Side-chain swaps in a nanobody directed at a Campylobacter concisus ATP-binding cassette protein

The starting design is a nanobody (VHH) modelled against an ATP-binding cassette domain-containing protein from Campylobacter concisus. All structures and changes in binding described here are computational predictions, not measurements.

Target sequence, possibly a single domain: MVRSSLRELISYPNKNEQNDSEIYKILARVGLNKFKNLDEILDYPKIMSEGEAQRLNFARVYLAKPKFLFLDEATSALDNTSAAKILKNLKSDFKELGVMMITHQRELFELFDEVIDIKSE

Starting nanobody: QVQLVESGGGLVQAGGSLRLSCAASGFTLSSYAMAWFRRAPGKEREFVAAINSRTGRTIYTDSVKGRFTISRDHAKNTVSLQMNSLRPEDTAVYYCARPISPSGLNRFWGFIYWGQGTRVTVSA

Backbone model:
Amino acid sequence: MVRSSLRELISYPNKNEQNDSEIYKILARVGLNKFKNLDEILDYPKIMSEGEAQRLNFARVYLAKPKFLFLDEATSALDNTSAAKILKNLKSDFKELGVMMITHQRELFELFDEVIDIKSE
Amino acid sequence: QVQLVESGGGLVQAGGSLRLSCAASGFTLSSYAMAWFRRAPGKEREFVAAINSRTGRTIYTDSVKGRFTISRDHAKNTVSLQMNSLRPEDTAVYYCARPISPSGLNRFWGFIYWGQGTRVTVSA
Repeated sequence: MVRSSLRELISYPNKNEQNDSEIYKILARVGLNKFKNLDEILDYPKIMSEGEAQRLNFARVYLAKPKFLFLDEATSALDNTSAAKILKNLKSDFKELGVMMITHQRELFELFDEVIDIKSE
Repeated sequence: QVQLVESGGGLVQAGGSLRLSCAASGFTLSSYAMAWFRRAPGKEREFVAAINSRTGRTIYTDSVKGRFTISRDHAKNTVSLQMNSLRPEDTAVYYCARPISPSGLNRFWGFIYWGQGTRVTVSA
């Protein structure tokens, strides 16, 4: 178990020093508005729901800016509308980001350039 | 500093084999999923294979299943890609990559660490 601030957790692995306004915009963009104190030290893995933990992973994309995402049921704790909104926001916000997703949420398939049916998932 | 160095690329005839190696430094390989990607001329980067270094579970893109094998060597802190039955369409620069977060139950792999790549050319 790791106790940390939310600022540290969302910035991992970097010590990126985005101003607070930008961090709150990112939290809002992924639906984590309820967390208001970036510097409070808590056991966030213990207090976050599975859906909140999934949203946090997407918040990290905004700071770390990876070139490619591999998502293996990475929105499974989110309803289809929330998952779709996060993915649409990523597509709008990052034009060159590659994304490969394995999911049972069929409503998300239309967001991707190719869909491959993998029955042994 | 996280560093990934690929090696083992080269020119090979169709039907041949190559073994790529990725030397990792600056982190413990057993803590992270590792992946191979490739980029053919004029194309976007394509996922090839991944291994969860903690659990050993592997994932392959359909076009390489049964021909390519990803593996790890904890003692050497390396990840390898054994490529058999090579085809001209496998011609690409191959990259080793590591995600942001350590492995575990994490199914979210944002790849931010990349090697320089090693070129594989498969002649007809």

Residues are numbered sequentially along each chain, without an antibody scheme. The nanobody lays its third hypervariable loop, CDR3, along a target strand, with backbone hydrogen bonds from Arg107 to target Asp72, Trp109 to target Phe70, and Phe111 to target Lys67 and Phe68. Binder Phe108 sits between this strand and a helix. Framework residues Phe37, Phe47 and Trp114, with Ile59 of CDR2, cover target Phe68 and Phe70. Each variant is compared with its parent, the best design up to that point.

1. I112V is predicted to be advantageous. This CDR3 isoleucine rests against target Ala64 and Pro66, and the valine, one carbon smaller, keeps the proline contact. It may fit the junction of helix and strand more easily, although no new contact explains the gain. The swap is carried forward.

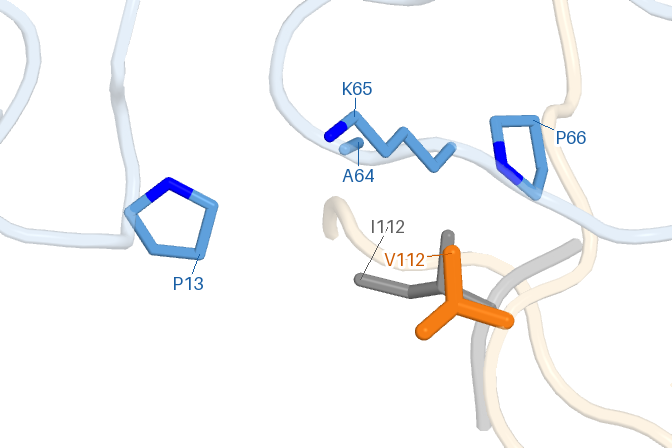
I112V near target Pro13, Ala64, Lys65 and Pro66, with the old side chain gray, the new one orange and target residues blue. The close-ups each come from a single predicted structure, whose polar contacts are dashed; the text goes by what most predictions agree on, which may be fewer bonds.

2. R107K leaves predicted affinity essentially unchanged. Lysine, like arginine, lies against target Asp72 and pairs with its backbone. That hydrogen bond does not involve the side chain, which probably explains the tolerance. The parent retains arginine.

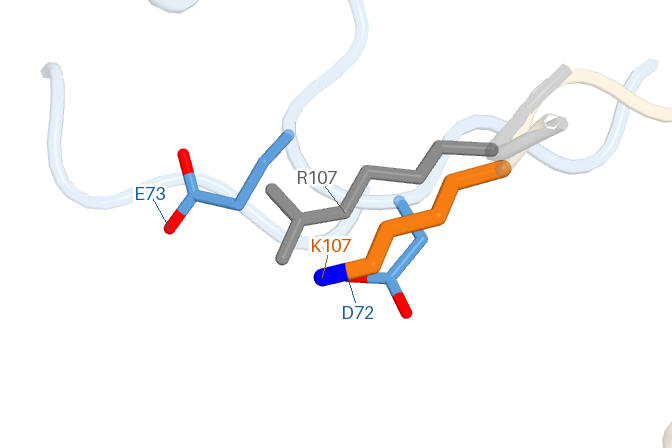
R107K beside target Asp72 and Glu73.

3. W109F+F111M is predicted to be severely damaging. In the parent, these CDR3 residues pair with the target strand and lean on its Phe70 and Phe68, respectively. The variant cannot be placed reliably on the target. Reduced aromatic surface may be responsible, but the two effects cannot be separated, and neither swap is kept.

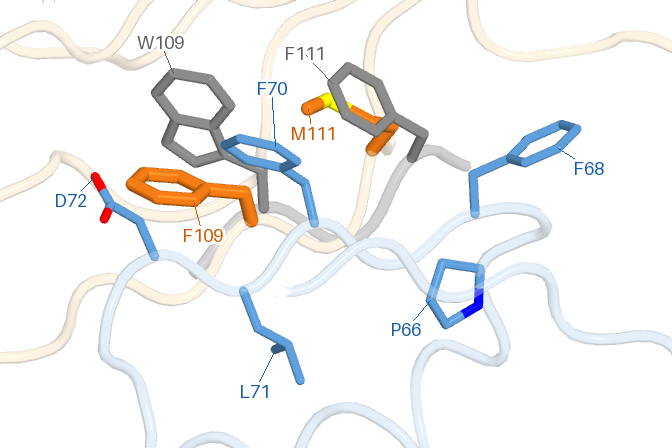
W109F+F111M with target Pro66, Phe68, Phe70, Leu71 and Asp72.

4. F108W is expected to give a weaker binder. The phenylalanine occupies a pocket formed by Asn57, Phe58 and Val61 of the target helix and Leu69 and Leu71 of the strand. Tryptophan reaches target Arg60 but loses Phe58 and Leu71, suggesting that the larger ring cannot seat in the same way. Phenylalanine stays.

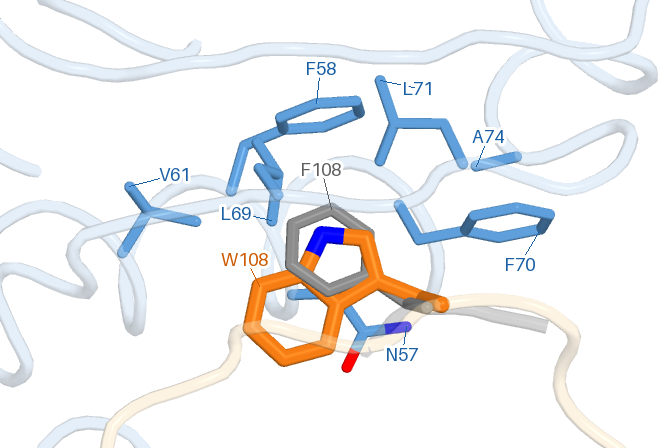
F108W among target Asn57, Phe58, Val61, Leu69 and Leu71.

5. With A50L, predicted affinity rises. Neither residue at this CDR2 position makes a sustained target contact. Elsewhere, binder Arg107 gains a salt bridge to target Asp72, while binder Phe111 loses its packing against target Phe68. The benefit may be indirect, with leucine supporting the nanobody's own binding surface. This variant becomes the parent.

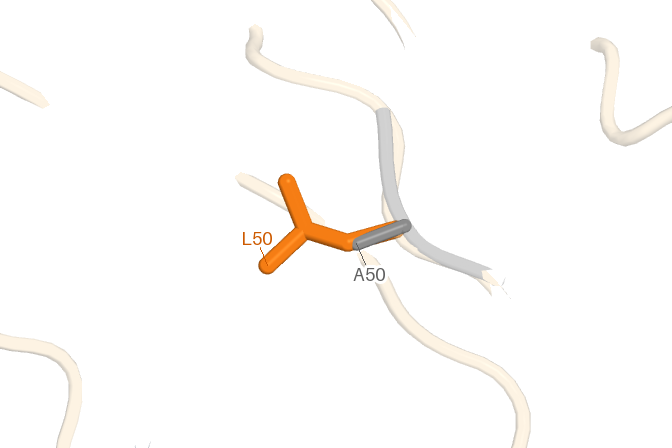
A50L, with no target residue near enough to be drawn.

6. F108L is predicted to be damaging. Leucine touches the same pocket residues as phenylalanine and adds target Ala74, so the contacts alone do not account for the loss. A flat aromatic ring may fill the space more closely than a branched aliphatic group. The swap is dropped.

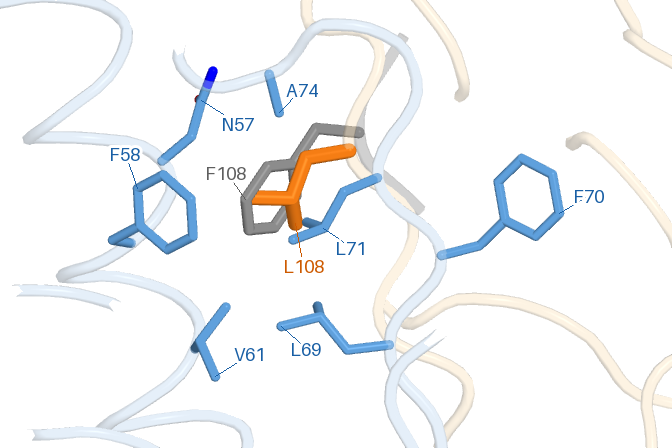
F108L among target Asn57, Phe58, Val61, Leu69, Leu71 and Ala74.

7. S101L+G110A is expected to be a stronger binder. In the parent's CDR3, Ser101 only grazes target Tyr12 and Pro13, and Gly110 is similarly marginal at target Pro66, Phe68 and Leu69. The leucine now lies against target Tyr12 and Arg60, and the alanine against Pro66. Added nonpolar surface plausibly fills gaps, though neither swap can be credited alone. Both are carried forward.

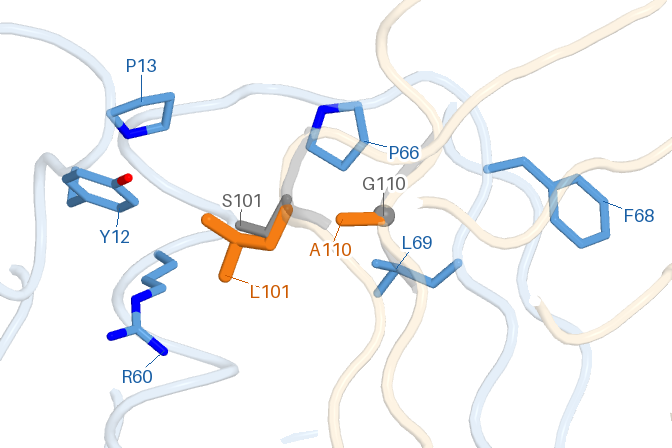
S101L+G110A with target Tyr12, Pro13, Arg60, Pro66, Phe68 and Leu69.

8. I100H is predicted to be tolerated, with no clear gain. Histidine preserves the contact of this CDR3 position with target Pro13, also touches Ala64, and forms a hydrogen bond to the backbone of target Tyr12. The cost of taking a polar ring out of water may offset the new bond. The parent keeps isoleucine.

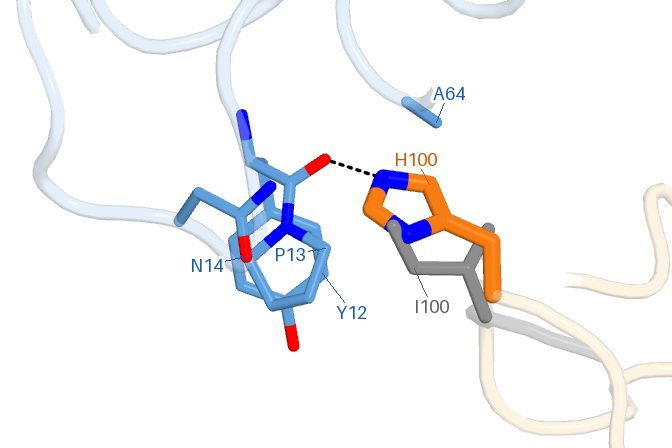
I100H near target Tyr12, Pro13, Asn14 and Ala64.

9. Predicted affinity falls sharply with F111N. The parent's phenylalanine pairs with the backbone of target Lys67 and Phe68 and rests against the latter, whereas the variant has no dependable bound arrangement. Asparagine could in principle make the same backbone bonds, so the large nonpolar ring probably helps hold this part of CDR3 in place. The swap is rejected.

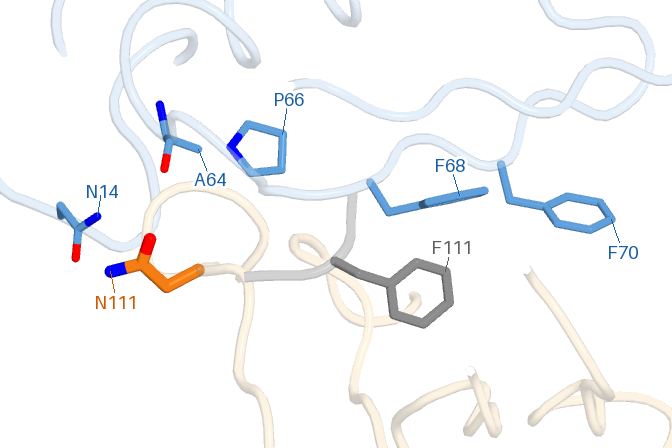
F111N laid onto the parent's pose, with target Asn14, Ala64, Pro66, Phe68 and Phe70.

10. F108I+V112M is expected to be a much weaker binder. Isoleucine loses target Val61 and picks up Ala74, while methionine touches target Ala64 and Pro66, as valine does in the current parent. Binder Phe111 also loses its backbone bond to target Lys67. Either swap, or both, may disturb the strand pairing, and neither is kept.

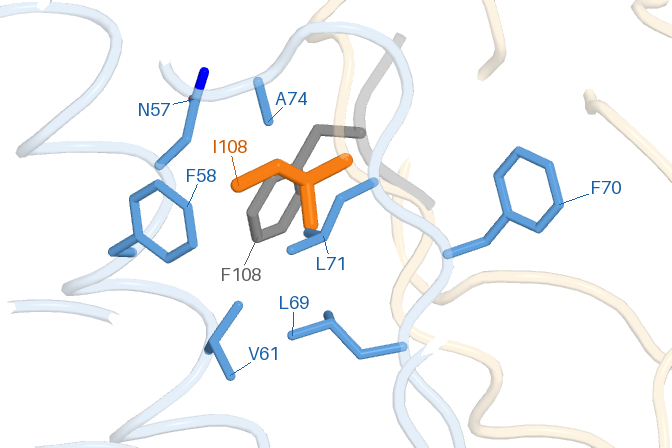
The F108I swap of this pair among target Asn57, Phe58, Val61, Leu69, Leu71 and Ala74.

11. F108D is predicted to be highly damaging. Of the target residues surrounding the phenylalanine, aspartate reaches only Leu71, giving up the helix altogether. A short, charged side chain probably leaves this largely nonpolar pocket underfilled and is costly to bury there. The parent stands.

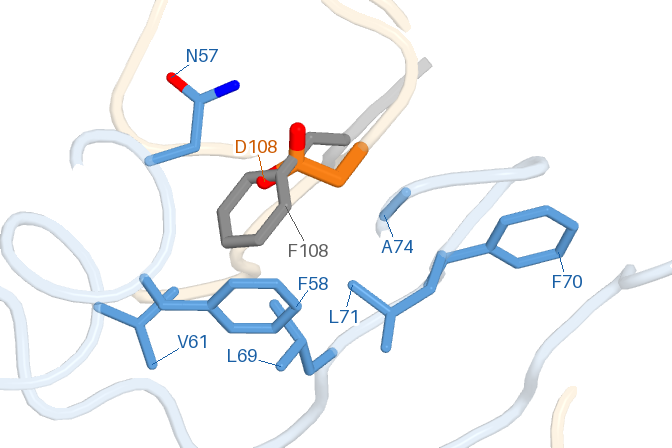
F108D with target Asn57, Phe58, Val61, Leu69 and Leu71.

12. I59Y+R107Y makes little difference to predicted affinity. In CDR2, Tyr59 retains the contact with target Phe70, extends to Asp72 and Ile102, and hydrogen bonds to Asp72. Binder Tyr107 preserves arginine's backbone bond and packing at that same aspartate, and binder Asp62 now meets target Ile116. The added contacts bring no evident net benefit, and the pair is not adopted.

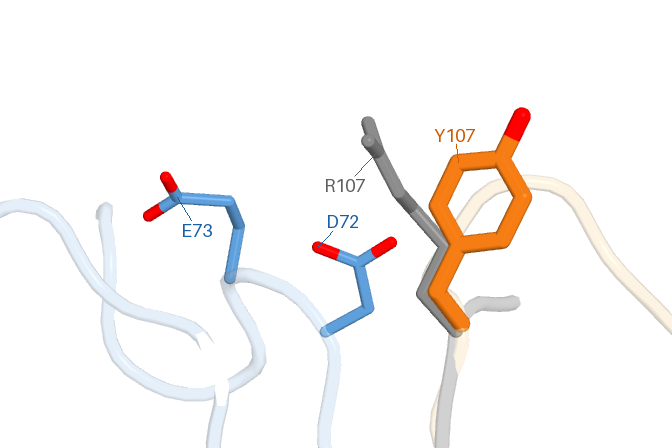
The R107Y swap of this pair beside target Asp72 and Glu73.

13. With L50T+F111V, predicted affinity falls steeply. The parent's Leu50 only brushes target Phe70, while its Phe111 both pairs with the strand and lies against target Phe68. The variant's placement is too uncertain to assign contacts. The result for F111N makes loss of the ring a likely contributor, but threonine may also play a part. Both swaps are discarded.

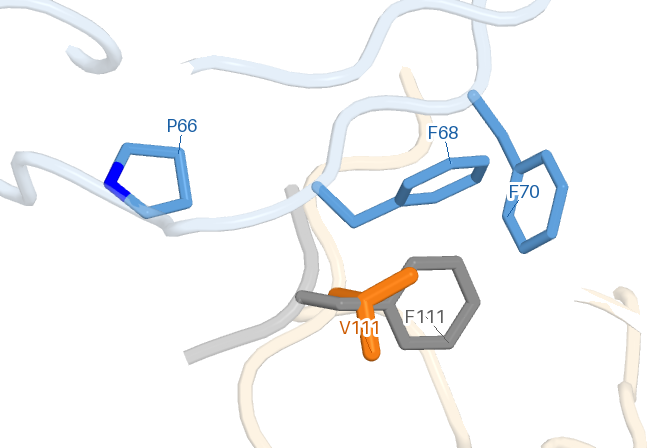
The F111V swap of this pair with target Pro66, Phe68 and Phe70.

14. R107K+F108P is predicted to be strongly damaging. Proline keeps target Asn57, Val61 and Leu71 but loses Phe58 and Leu69. Binder Lys107 lacks the backbone bond to target Asp72 and lies near the like-charged target Arg60, while binder Asn106 comes against target Glu73. Since R107K alone is tolerated in an earlier parent, proline is the likelier cause, perhaps by distorting the backbone. The parent is unchanged.

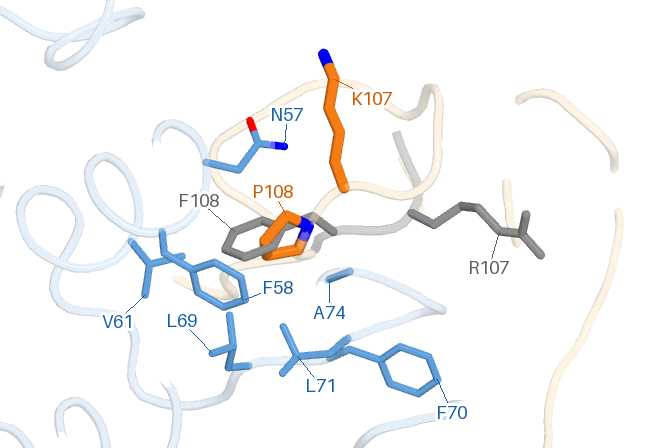
R107K+F108P with target Asn57, Phe58, Val61, Leu69 and Leu71.

15. F111V alone is expected to give a far weaker binder. Valine keeps the backbone bonds and the contact with target Phe68, and also touches Phe70. Binder Trp109 gains a contact with target Asp72, and binder Arg45 is no longer close to the like-charged target Lys67. None of this explains the loss, which may reflect a role for the ring in bracing CDR3. Phenylalanine is retained.

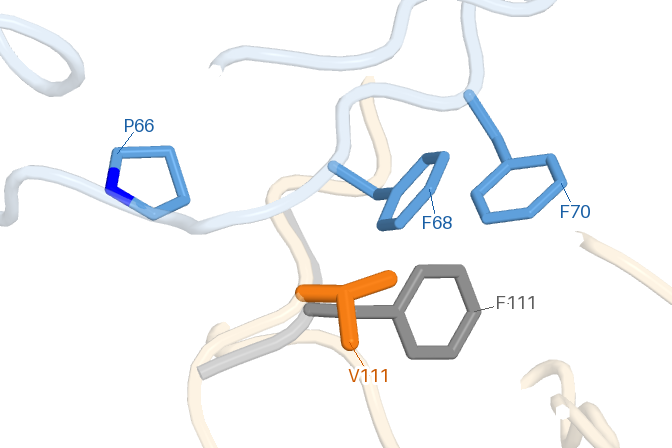
F111V near target Pro66, Phe68 and Phe70.

16. F108S causes a large fall in predicted affinity. Serine, like aspartate, touches only target Leu71. Because serine is neutral, this suggests that leaving the pocket unfilled is very costly even without a buried charge. The swap is not kept.

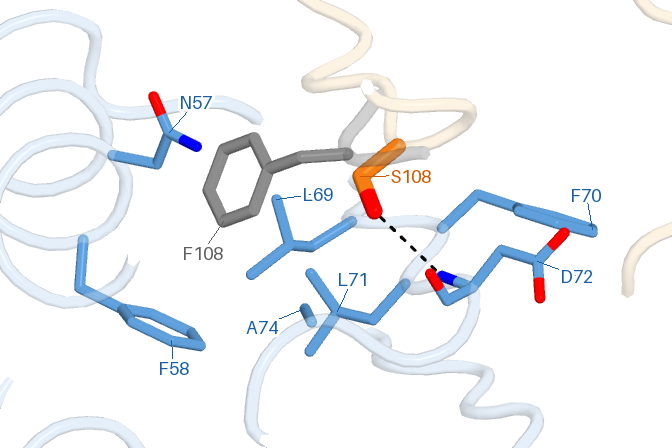
F108S with target Asn57, Phe58, Leu69, Phe70 and Leu71.

17. L101M is predicted to be tolerated, performing about as well as the parent. Methionine stays against target Tyr12 but gives up Arg60, while binder Arg57 forms a salt bridge with target Asp72. Either nonpolar side chain appears adequate beside the tyrosine, and leucine remains.

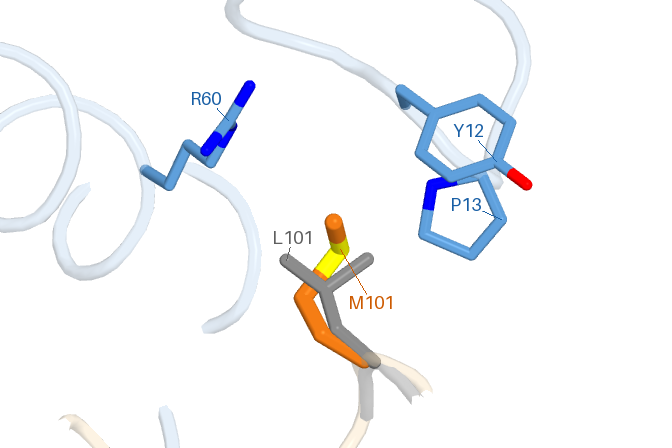
L101M near target Tyr12, Pro13 and Arg60.

18. R107P+W109A is expected to be a weaker binder. Proline maintains the backbone bond and packing at target Asp72, and binder Asp62 gains a contact with target Ile116. Alanine still pairs with the backbone of target Phe70 but no longer covers that residue. The missing tryptophan ring is a plausible cause, although the swap is not tested alone. Neither is carried forward.

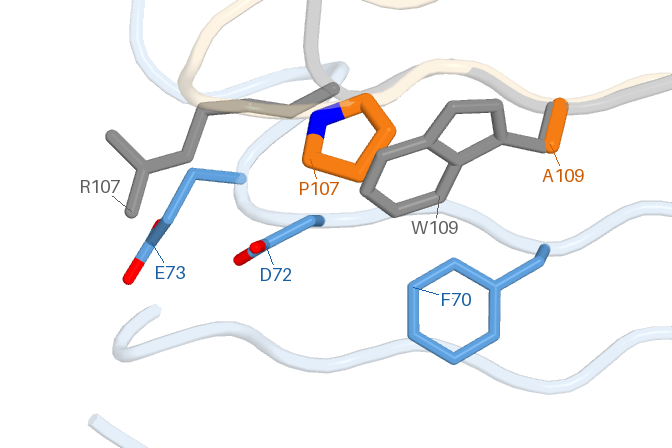
R107P+W109A with target Phe70, Asp72 and Glu73.

The best design overall is variant 7, which carries A50L+S101L+G110A+I112V. It is predicted to bind far more strongly than the starting design, and its interface is modelled with confidence.

Final nanobody: QVQLVESGGGLVQAGGSLRLSCAASGFTLSSYAMAWFRRAPGKEREFVALINSRTGRTIYTDSVKGRFTISRDHAKNTVSLQMNSLRPEDTAVYYCARPILPSGLNRFWAFVYWGQGTRVTVSA

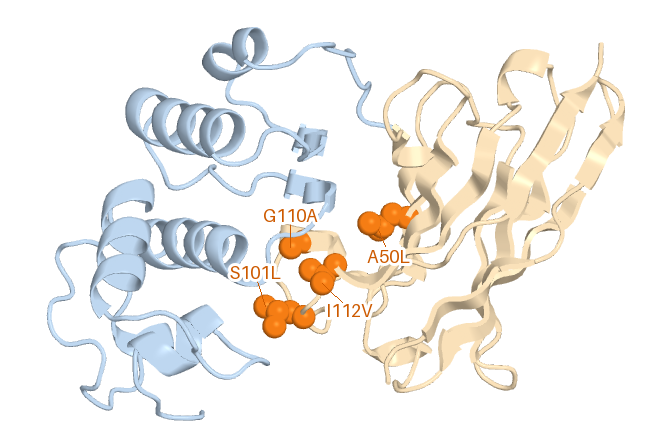
The final complex, with the target pale blue, the binder pale orange and side chains that differ from the start as orange spheres.

Against this target, the predictions favor a CDR3 that pairs with the strand from target Lys67 to Asp72 through the backbone of binder positions 107, 109 and 111. They favor phenylalanine at binder position 108, between helix and strand, where tryptophan and leucine fall short and serine and aspartate fare much worse. Phenylalanine is also strongly preferred at 111, where valine does poorly despite intact backbone bonds. Tryptophan at 109 appears worth keeping, though the evidence comes only from paired swaps. Binder Phe37, Phe47 and Trp114 complete the aromatic cover of the strand but are not varied.

Around this core, the predictions favor nonpolar binder residues of suitable size: valine at 112, leucine at 50, and leucine at 101 together with alanine at 110. There is latitude for histidine at 100, methionine at 101, lysine at 107, or tyrosines at both 59 and 107, but the added polar contacts among these bring no clear predicted gain. The changes to avoid are those that remove the rings at 108 and 111, put small polar or charged groups in the pocket, or risk disrupting the paired backbone, as proline at 108 may do.